Tuning an antibody Fv against a DUF6504 protein

The starting design was an antibody Fv that sat against several strands and adjoining loops of a DUF6504 domain-containing protein from Bacillota. All structures and binding outcomes here came from computation, not measurement.

Target sequence: MNKSDKLKVQCREFDQPVFIEIKERVIKVEEILESWHDTGCWWEGESEKVFYRLYCQDGGIREIFQDLSSGQWFLYRIYD

Starting design: VH: EVQLVESGGGLVQPGGSLRLSCAASGFTFDDYSMSWVRQAPGKGLEWVSVIFDDGDINYADSVKGRFTISRHNSKNTLYLQMNSLRAEDTAVYYCARTQAIRFVWGQGTTVTVSS VL: DIVMTQSPSFLSASVGDRVTITCRASQGDIGYNLAWYQQKPGKAPKLLIYAAEILESGVPSRFSGSGSGTEFTLTISSLQPEDFATYYCQQYDDDGRFTFGQGTKLEIK

Backbone model:
């Protein structure tokens, strides 16, 4: 479990992300490229997650997820 | 409920020193950046300093070299050490929990620098 | 440092009016890194809008924010008696500094 990648995310309608906070700056999500659910290792107590691949205002593509049990968001992957 | 309570303000002569404290509660103190913002009588808001959750620090140019921000995470307390005080430092000083551009404010403590 | 300039600095309006306050960054594109605050005399500022356009929880829907980059607008769609106050914009730049606009005092006329 990688807790160092915690992320703050602002959502709108249908709990879809619209802003992410990177290094205390807000960055607008221009487009959600893909989203999917992953149950993880539920037999080891890992909770269900919802993943999003985002195209952001700075041209960056990032993958983030929300742990559905805690509601906490995490940065998963950055594409260059 | 988030609460921020400033203390340590008072009257001080030019060239003097004063230490402000801000007691925080209602949130996980270590997870947030903290700022001081001041407002001179009848004037607008002026950001003074920030200490980030990772320990990085920044100051407004007007206070660099004279003011020192610090925090004690186990005591949930933010500090501002103010040295070499000048009349233009007279203001209400607000403690603020800082999350990017989203500030949550205390009620302020008054510092008066006067002969 | 980025200077945030508000316009107008002073505004007189009547209950029910639509009020628009603007804020302009002196240099550089600040994206959506702007917030709006309301301050009444003797009180701490209160957050209204963050990320340029997101309404803070508990703030009346008559408040709205728009803009990005260098120019931003706070709008009050139908002014209420409790809205007479001073309004500030605030930005956060890449150098880890926060800058407030000079303020807009909104008074009853």
């Amino acid at each position: 479990m990688n807790k160092s990648d915690k992320l703050k995310v602002q959502c709108r309608e249908f709990d879809q992300p619209v802003f992410i906070e990177i290094k205390e700056r807000v960055i607008k999500v221009e487009e959600i490229l893909e989203s999917w659910h992953d149950t993880g290792c539920w037999w080891e107590g890992e909770s269900e997650k919802v993943f999003y691949r985002l195209y952001c205002q700075d041209g960056g593509i990032r993958e983030i997820f929300q742990d559905l049990s805690s509601g906490q968001w995490f940065l998963y992957r950055i594409y260059d | 409920e988030v609460q921020l309570v400033e203390s340590g303000g008072g009257l001080v002569q030019p060239g003097g020193s004063l230490r402000l404290s801000c007691a925080a509660s209602g949130f996980t103190f270590d997870d947030y950046s903290m700022s001081w913002v001041r407002q001179a009588p009848g004037k607008g808001l002026e950001w003074v300093s920030v200490i980030f959750d990772d320990g990085d620090i920044n100051y407004a140019d007007s206070v660099k070299g004279r003011f020192t921000i610090s925090r004690h995470n186990s005591k949930n307390t933010l500090y501002l050490q103010m040295n070499s005080l000048r009349a233009e430092d007279t203001a209400v000083y607000y403690c603020a929990r800082t999350q990017a551009i989203r500030f949550v404010w205390g009620q302020g403590t008054t510092v008066t620098v006067s002969s | 440092d980025i200077v945030m300039t508000q316009s107008p600095s002073f505004l007189s309006a009547s209950v029910g009016d639509r009020v628009t306050i603007t804020c302009r960054a002196s240099q550089g594109d600040i994206g959506y890194n702007l917030a709006w605050y309301q301050q009444k005399p003797g009180k701490a500022p209160k957050l209204l809008i963050y990320a340029a356009e997101i309404l803070e929880s508990g703030v009346p829907s008559r408040f709205s924010g728009s803009g990005s980059g260098t120019e931003f607008t706070l709008t009050i769609s139908s002014l209420q008696p409790e809205d007479f106050a001073t309004y500030y914009c605030q930005q956060y730049d890449d150098d880890g500094r926060f800058t407030f606009g000079q303020g807009t005092k909104l008074e009853i006329k």

Numbering is sequential along each chain. Binder residues carry a VH or VL prefix, and residues without one belong to the target.

VL Y32, VL A51, VL E53 and VL I54 gathered around target F19. Nearby, VL E53 formed a salt bridge with K28, VL D94 formed one with R25, and VL N33 hydrogen-bonded to the backbone of V26. The VH loops met K8, E21 and E24.

Trial 1 was VL Y50F/Y92V, and the way I see it, this was a non-event for predicted binding. Without its hydroxyl, framework residue VL F50 still lay against Q10 but could not hydrogen-bond to it. In CDR-L3, VL V92 gave up the tyrosine's contact with E24 and gained a backbone hydrogen bond to R25, while VH Q99 lost hold of E21. Gains and losses may have cancelled, and the starting sequence remained the working design.

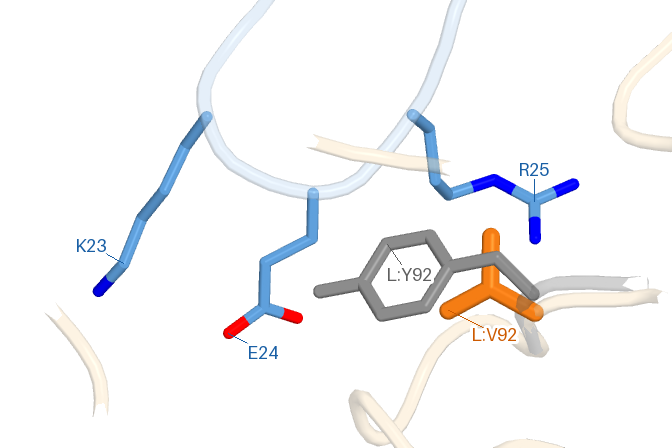
VL Y92V near target K23, E24 and R25, with the old side chain gray, the new one orange and target residues blue. These views use one predicted model apiece and draw its polar contacts as dashes; only those that persist from model to model count as bonds in the text.

In trial 2, VH Q99E/A100L with VL Y92V looked like a better predicted binder than the working design. In CDR-H3, VH A100 had touched only E24, whereas the leucine reached K8, Q10 and V26 and made a backbone hydrogen bond to E21. VH E99 stayed against K8 but left E21, VL V92 again bonded to R25 through the backbone, and VH I101 settled against R25 and V26. Fuller nonpolar packing plausibly helped, though the trial could not apportion credit. All three substitutions were carried forward.

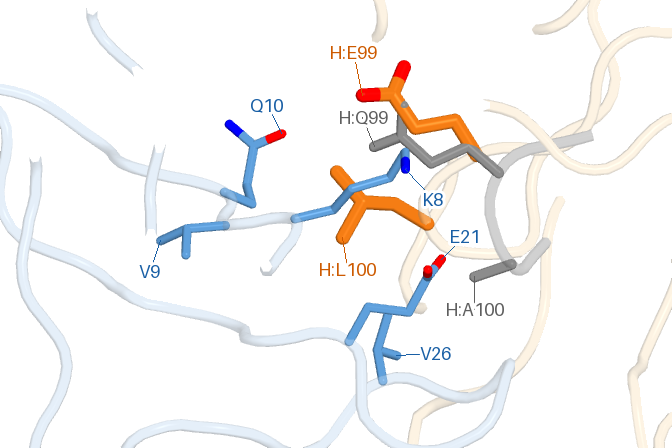
VH Q99E/A100L with target K8, V9, Q10, E21 and V26, the old binder laid onto the new pose.

Trial 3 combined VH Y32K with VL Y50H/I54T, and it seemed from the prediction that this variant bound far less strongly than the working design. VH Y32 had rested on K8, VL Y50 on Q10, and VL I54 on Q10 and F19. No reliable binding arrangement emerged. A lysine beside K8 and reduced cover for Q10 and F19 were both plausible liabilities.

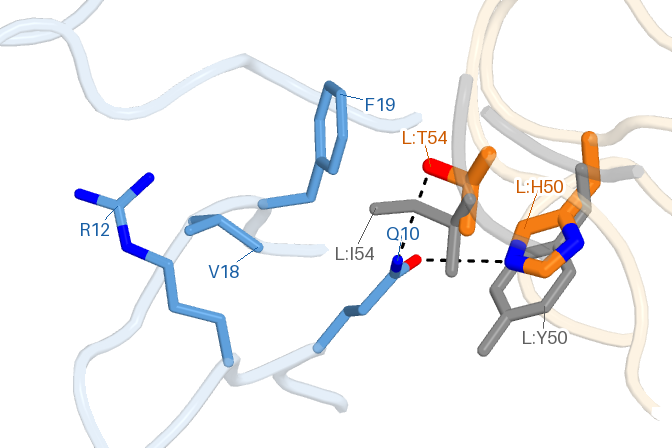
VL Y50H/I54T with target Q10, R12, V18 and F19.

VL D93E, in trial 4, likely left modelled complex formation unaffected. The CDR-L3 aspartate only grazed R25, and the longer glutamate did the same with the same charge. It was not kept.

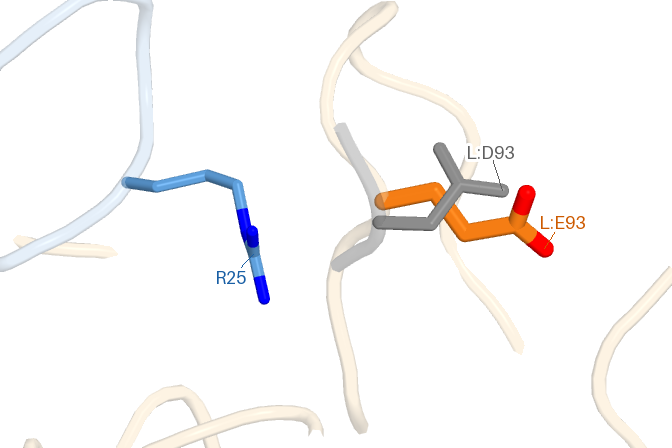
VL D93E beside target R25.

Trial 5 was VL N33D, which I'd call a heavy loser for predicted binding. The CDR-L1 asparagine had lain against R25 and hydrogen-bonded to the backbone of V26, but the variant could not be placed with confidence. Aspartate has nearly the same shape, yet it is charged and lacks the amide's hydrogen-bond donor. If the partner was a backbone carbonyl, that would have turned an attraction into a repulsion.

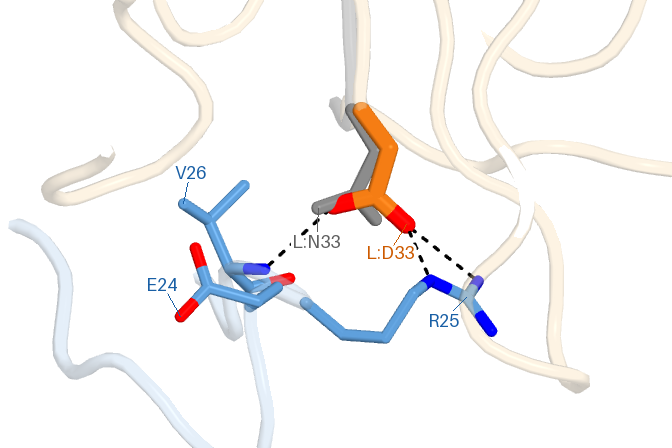
VL N33D with target E24, R25 and V26.

In trial 6, the binder with VH L100S was predicted to underperform the working design. Serine offered hydrogen bonds to E21 and, through the backbone, E24, but the leucine's packing against K8, Q10 and V26 disappeared. VH E99 gained a salt bridge to K8, while VH D31 let go of K6 and K8, and VH Y32 left K8. The new polar contacts apparently did not repay those losses.

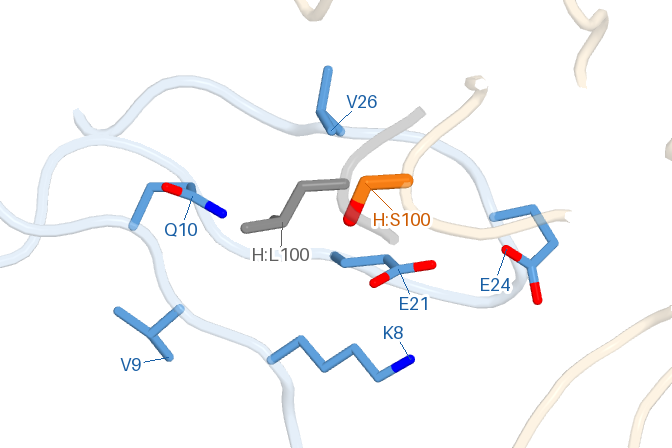
VH L100S among target K8, Q10, E21, E24 and V26.

Trial 7 paired VH D31I with VL Y50R, and as I see it, this was a large loss for predicted binding. In CDR-H1, VH D31 had made a salt bridge to K6 and a backbone hydrogen bond to K8, while VL Y50 had bonded to Q10. The variant found no convincing fit. Isoleucine cannot form a salt bridge, and arginine brought positive charge toward an already basic surface, so either could have hurt.

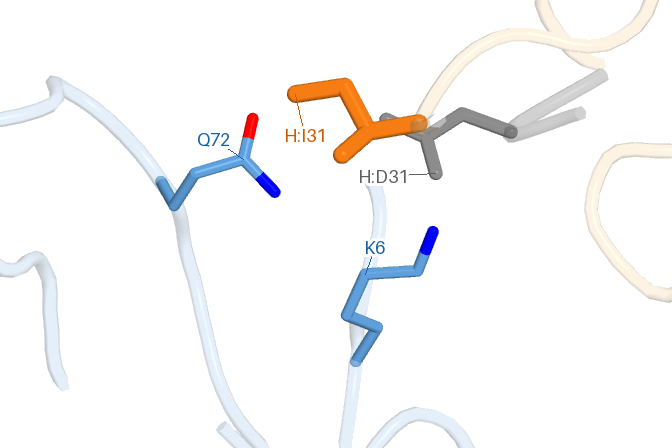
VH D31I with target K6 and Q72.

The trial 8 variant, VH L100F with VL D94S, looked like a worse binder than the working design in the modelling. Phenylalanine kept the leucine's contacts and added V9, F19, I20 and packing against E21, although VH I101 lost V26. VL S94 merely brushed R25, where the aspartate had formed a salt bridge. The missing charge, crowding by the ring, or both may have outweighed the broader contact.

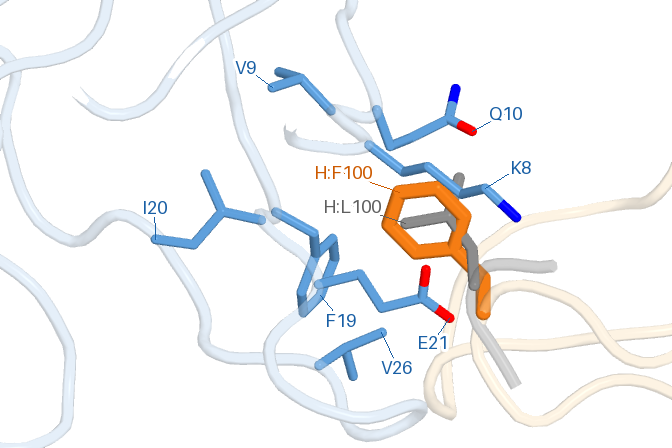
VH L100F among target K8, V9, Q10, F19, I20, E21 and V26.

Trial 9 made VL I54L, and the variant seemed, by prediction, to bind less strongly than the working design. Both isomers touched Q10 and F19 from CDR-L2, and VH L100 even gained packing against E21. The contacts did not explain the decline.

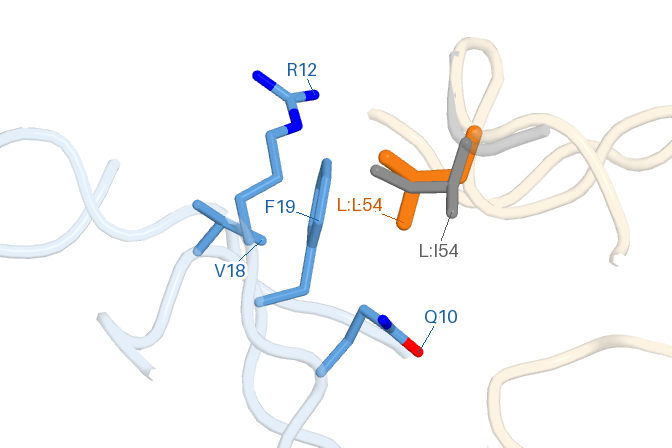
VL I54L beside target Q10, R12, V18 and F19.

VL D29G/D93G, in trial 10, likely disfavored modelled complex formation. The aspartates, in CDR-L1 and CDR-L3, had only skimmed R25, whereas each glycine made a backbone hydrogen bond to it. Those bonds may have been worth less than the cost of loosening two loops and removing negative charge near an arginine.

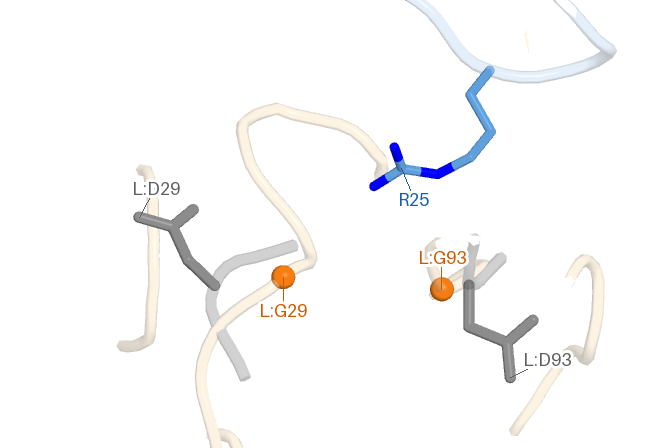
VL D29G/D93G around target R25.

Trial 11 was VL Y32E/N33Y/E53Y, and I'd call it a loser by a wide margin for predicted binding. VL Y32 had spanned F19, K28 and Q57, VL N33 had held the V26 backbone, and VL E53 had bridged to both R12 and K28 in the working design. With no trustworthy placement for the variant, the damage could not be divided among the lost ring, amide and acid.

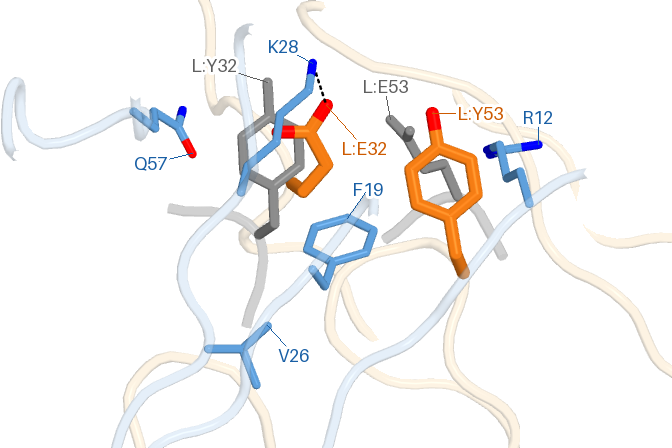
VL Y32E/E53Y with target R12, F19, K28 and Q57.

In trial 12, the binder with VL Y32E/E53D/I54D was computed to fall far short of the working design. VL E32 touched K28 but no longer F19 or Q57. The shorter VL D53 kept only its K28 salt bridge, and VL D54 bridged to R12 and stayed on F19 but left Q10. Some VH contacts shifted too. Salt bridges were still present, so I suspect the trouble lay in replacing nonpolar cover around F19 with carboxylates, which are costly to bury.

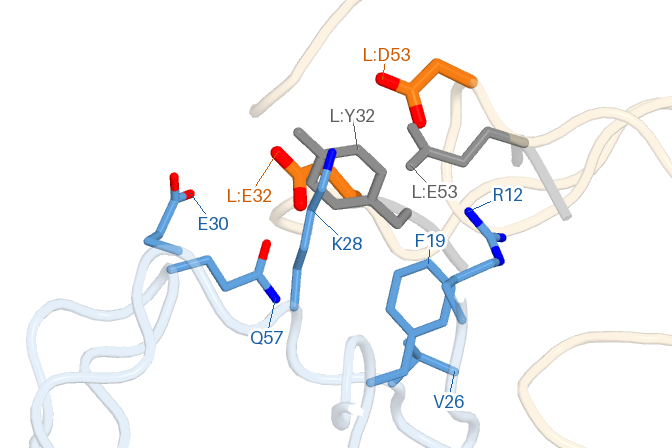
VL Y32E/E53D with target R12, F19, K28, E30 and Q57.

Trial 13 joined VH L100G to VL E53G, to my eye a loss for predicted binding. VH G100 made backbone hydrogen bonds to E21 and E24 but had no side chain to replace the leucine. VL G53 abandoned R12, K28 and F19. Neighbors changed as well: VH I101 left R25 and V26, VL I54 left Q10, and VH picked up contacts at K23 and E24. Stripping two well-connected side chains probably cost more than this shift recovered.

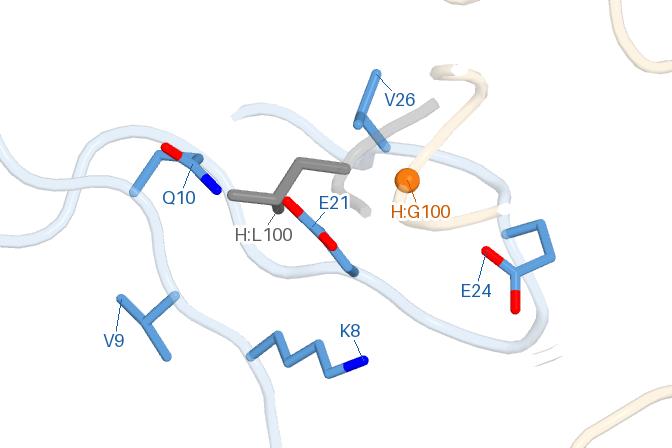
VH L100G among target K8, Q10, E21, E24 and V26.

The VH T98I variant of trial 14 looked like a better predicted binder than the working design. Neither residue made a lasting contact with the target, so the interface offered no direct explanation. Isoleucine may have supported the shape of CDR-H3 from within. It was carried forward.

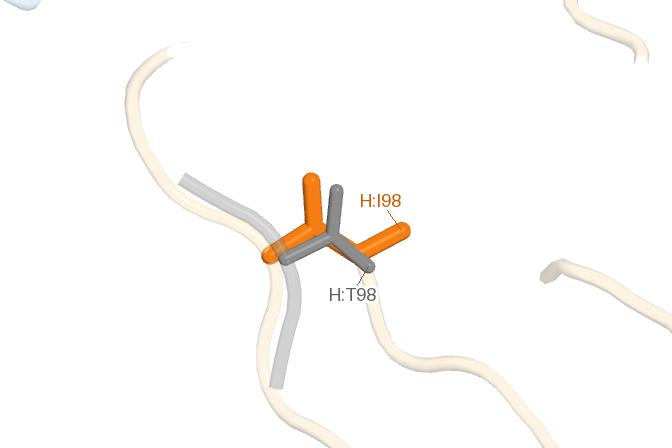
VH T98I, with no target residue close enough to be drawn.

Trial 15 made VL Y50F/F98Y, and it seemed from the computation that the variant bound more strongly than the working design. VL F50 again kept its contact with Q10 without the hydrogen bond. In CDR-L3, VL Y98 just reached E24, where the phenylalanine had no consistent contact. These small changes did not clearly explain the gain, and neither substitution was tested alone. Both were kept.

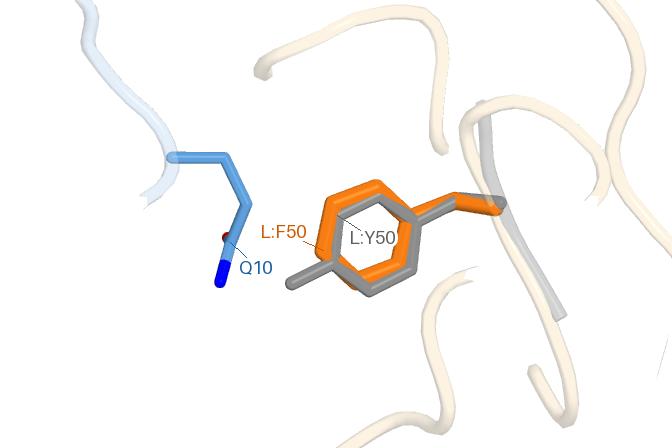
VL Y50F beside target Q10.

VL Y32T/V92E, in trial 16, likely disfavored modelled complex formation, and strongly so. VL Y32 had covered F19, K28 and Q57, and VL V92 had made a backbone hydrogen bond to R25. The variant had no dependable pose. Threonine was probably too small to replace the ring, though the glutamate may also have fitted poorly.

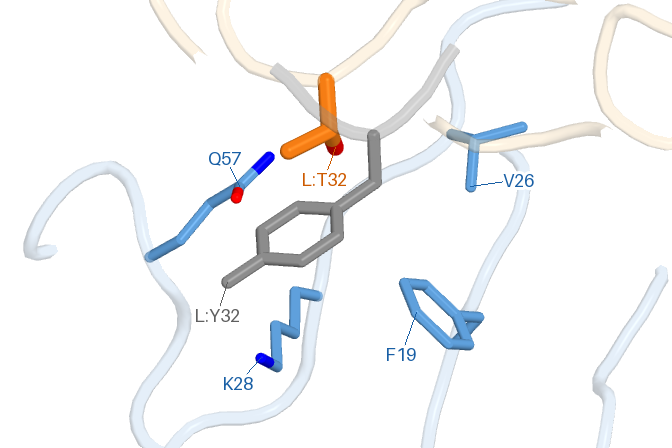
VL Y32T with target F19, V26, K28 and Q57.

The best design overall came from trial 15. It carried VH T98I/Q99E/A100L and VL Y50F/Y92V/F98Y, had a confidently modelled interface, and was predicted to bind far better than the start.

Final design: VH: EVQLVESGGGLVQPGGSLRLSCAASGFTFDDYSMSWVRQAPGKGLEWVSVIFDDGDINYADSVKGRFTISRHNSKNTLYLQMNSLRAEDTAVYYCARIELIRFVWGQGTTVTVSS VL: DIVMTQSPSFLSASVGDRVTITCRASQGDIGYNLAWYQQKPGKAPKLLIFAAEILESGVPSRFSGSGSGTEFTLTISSLQPEDFATYYCQQVDDDGRYTFGQGTKLEIK

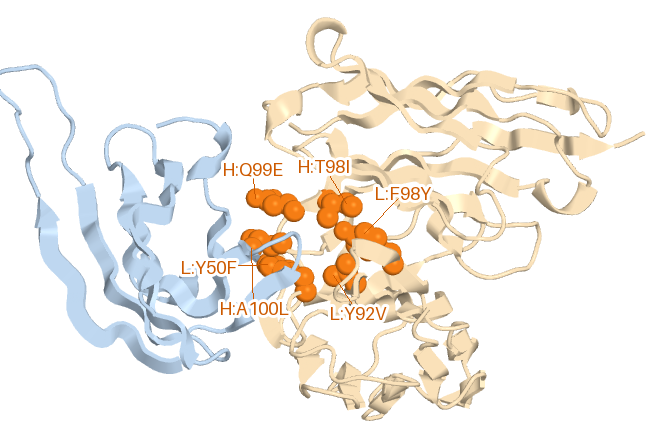
The whole final complex, with the target pale blue, the binder pale orange and side chains that differ from the start as orange spheres.

Against this target, the predictions favored nonpolar packing on the strands, bordered by acids. VH L100 covered K8, V9, Q10 and V26, with VH I101 alongside on R25 and V26. Leucine beat serine directly, while glycine and phenylalanine fell short in combinations. Around F19, the favored residues were aromatic VL Y32 and beta-branched VL I54, and the V26 backbone suited the neutral amide of VL N33. VL F50 showed that a ring without a hydroxyl could serve at Q10, and VH I98 helped without steady contact.

At the border, the favored design paired VH D31 with K6, VH D53 with K8, VL E53 with R12 and K28, and VL D94 with R25. Variants that removed such acids fared worse, though always alongside other substitutions. The predictions argued against putting an acid in place of VL N33, crowding F19 with carboxylates, or trading well-packed side chains for extra hydrogen bonds.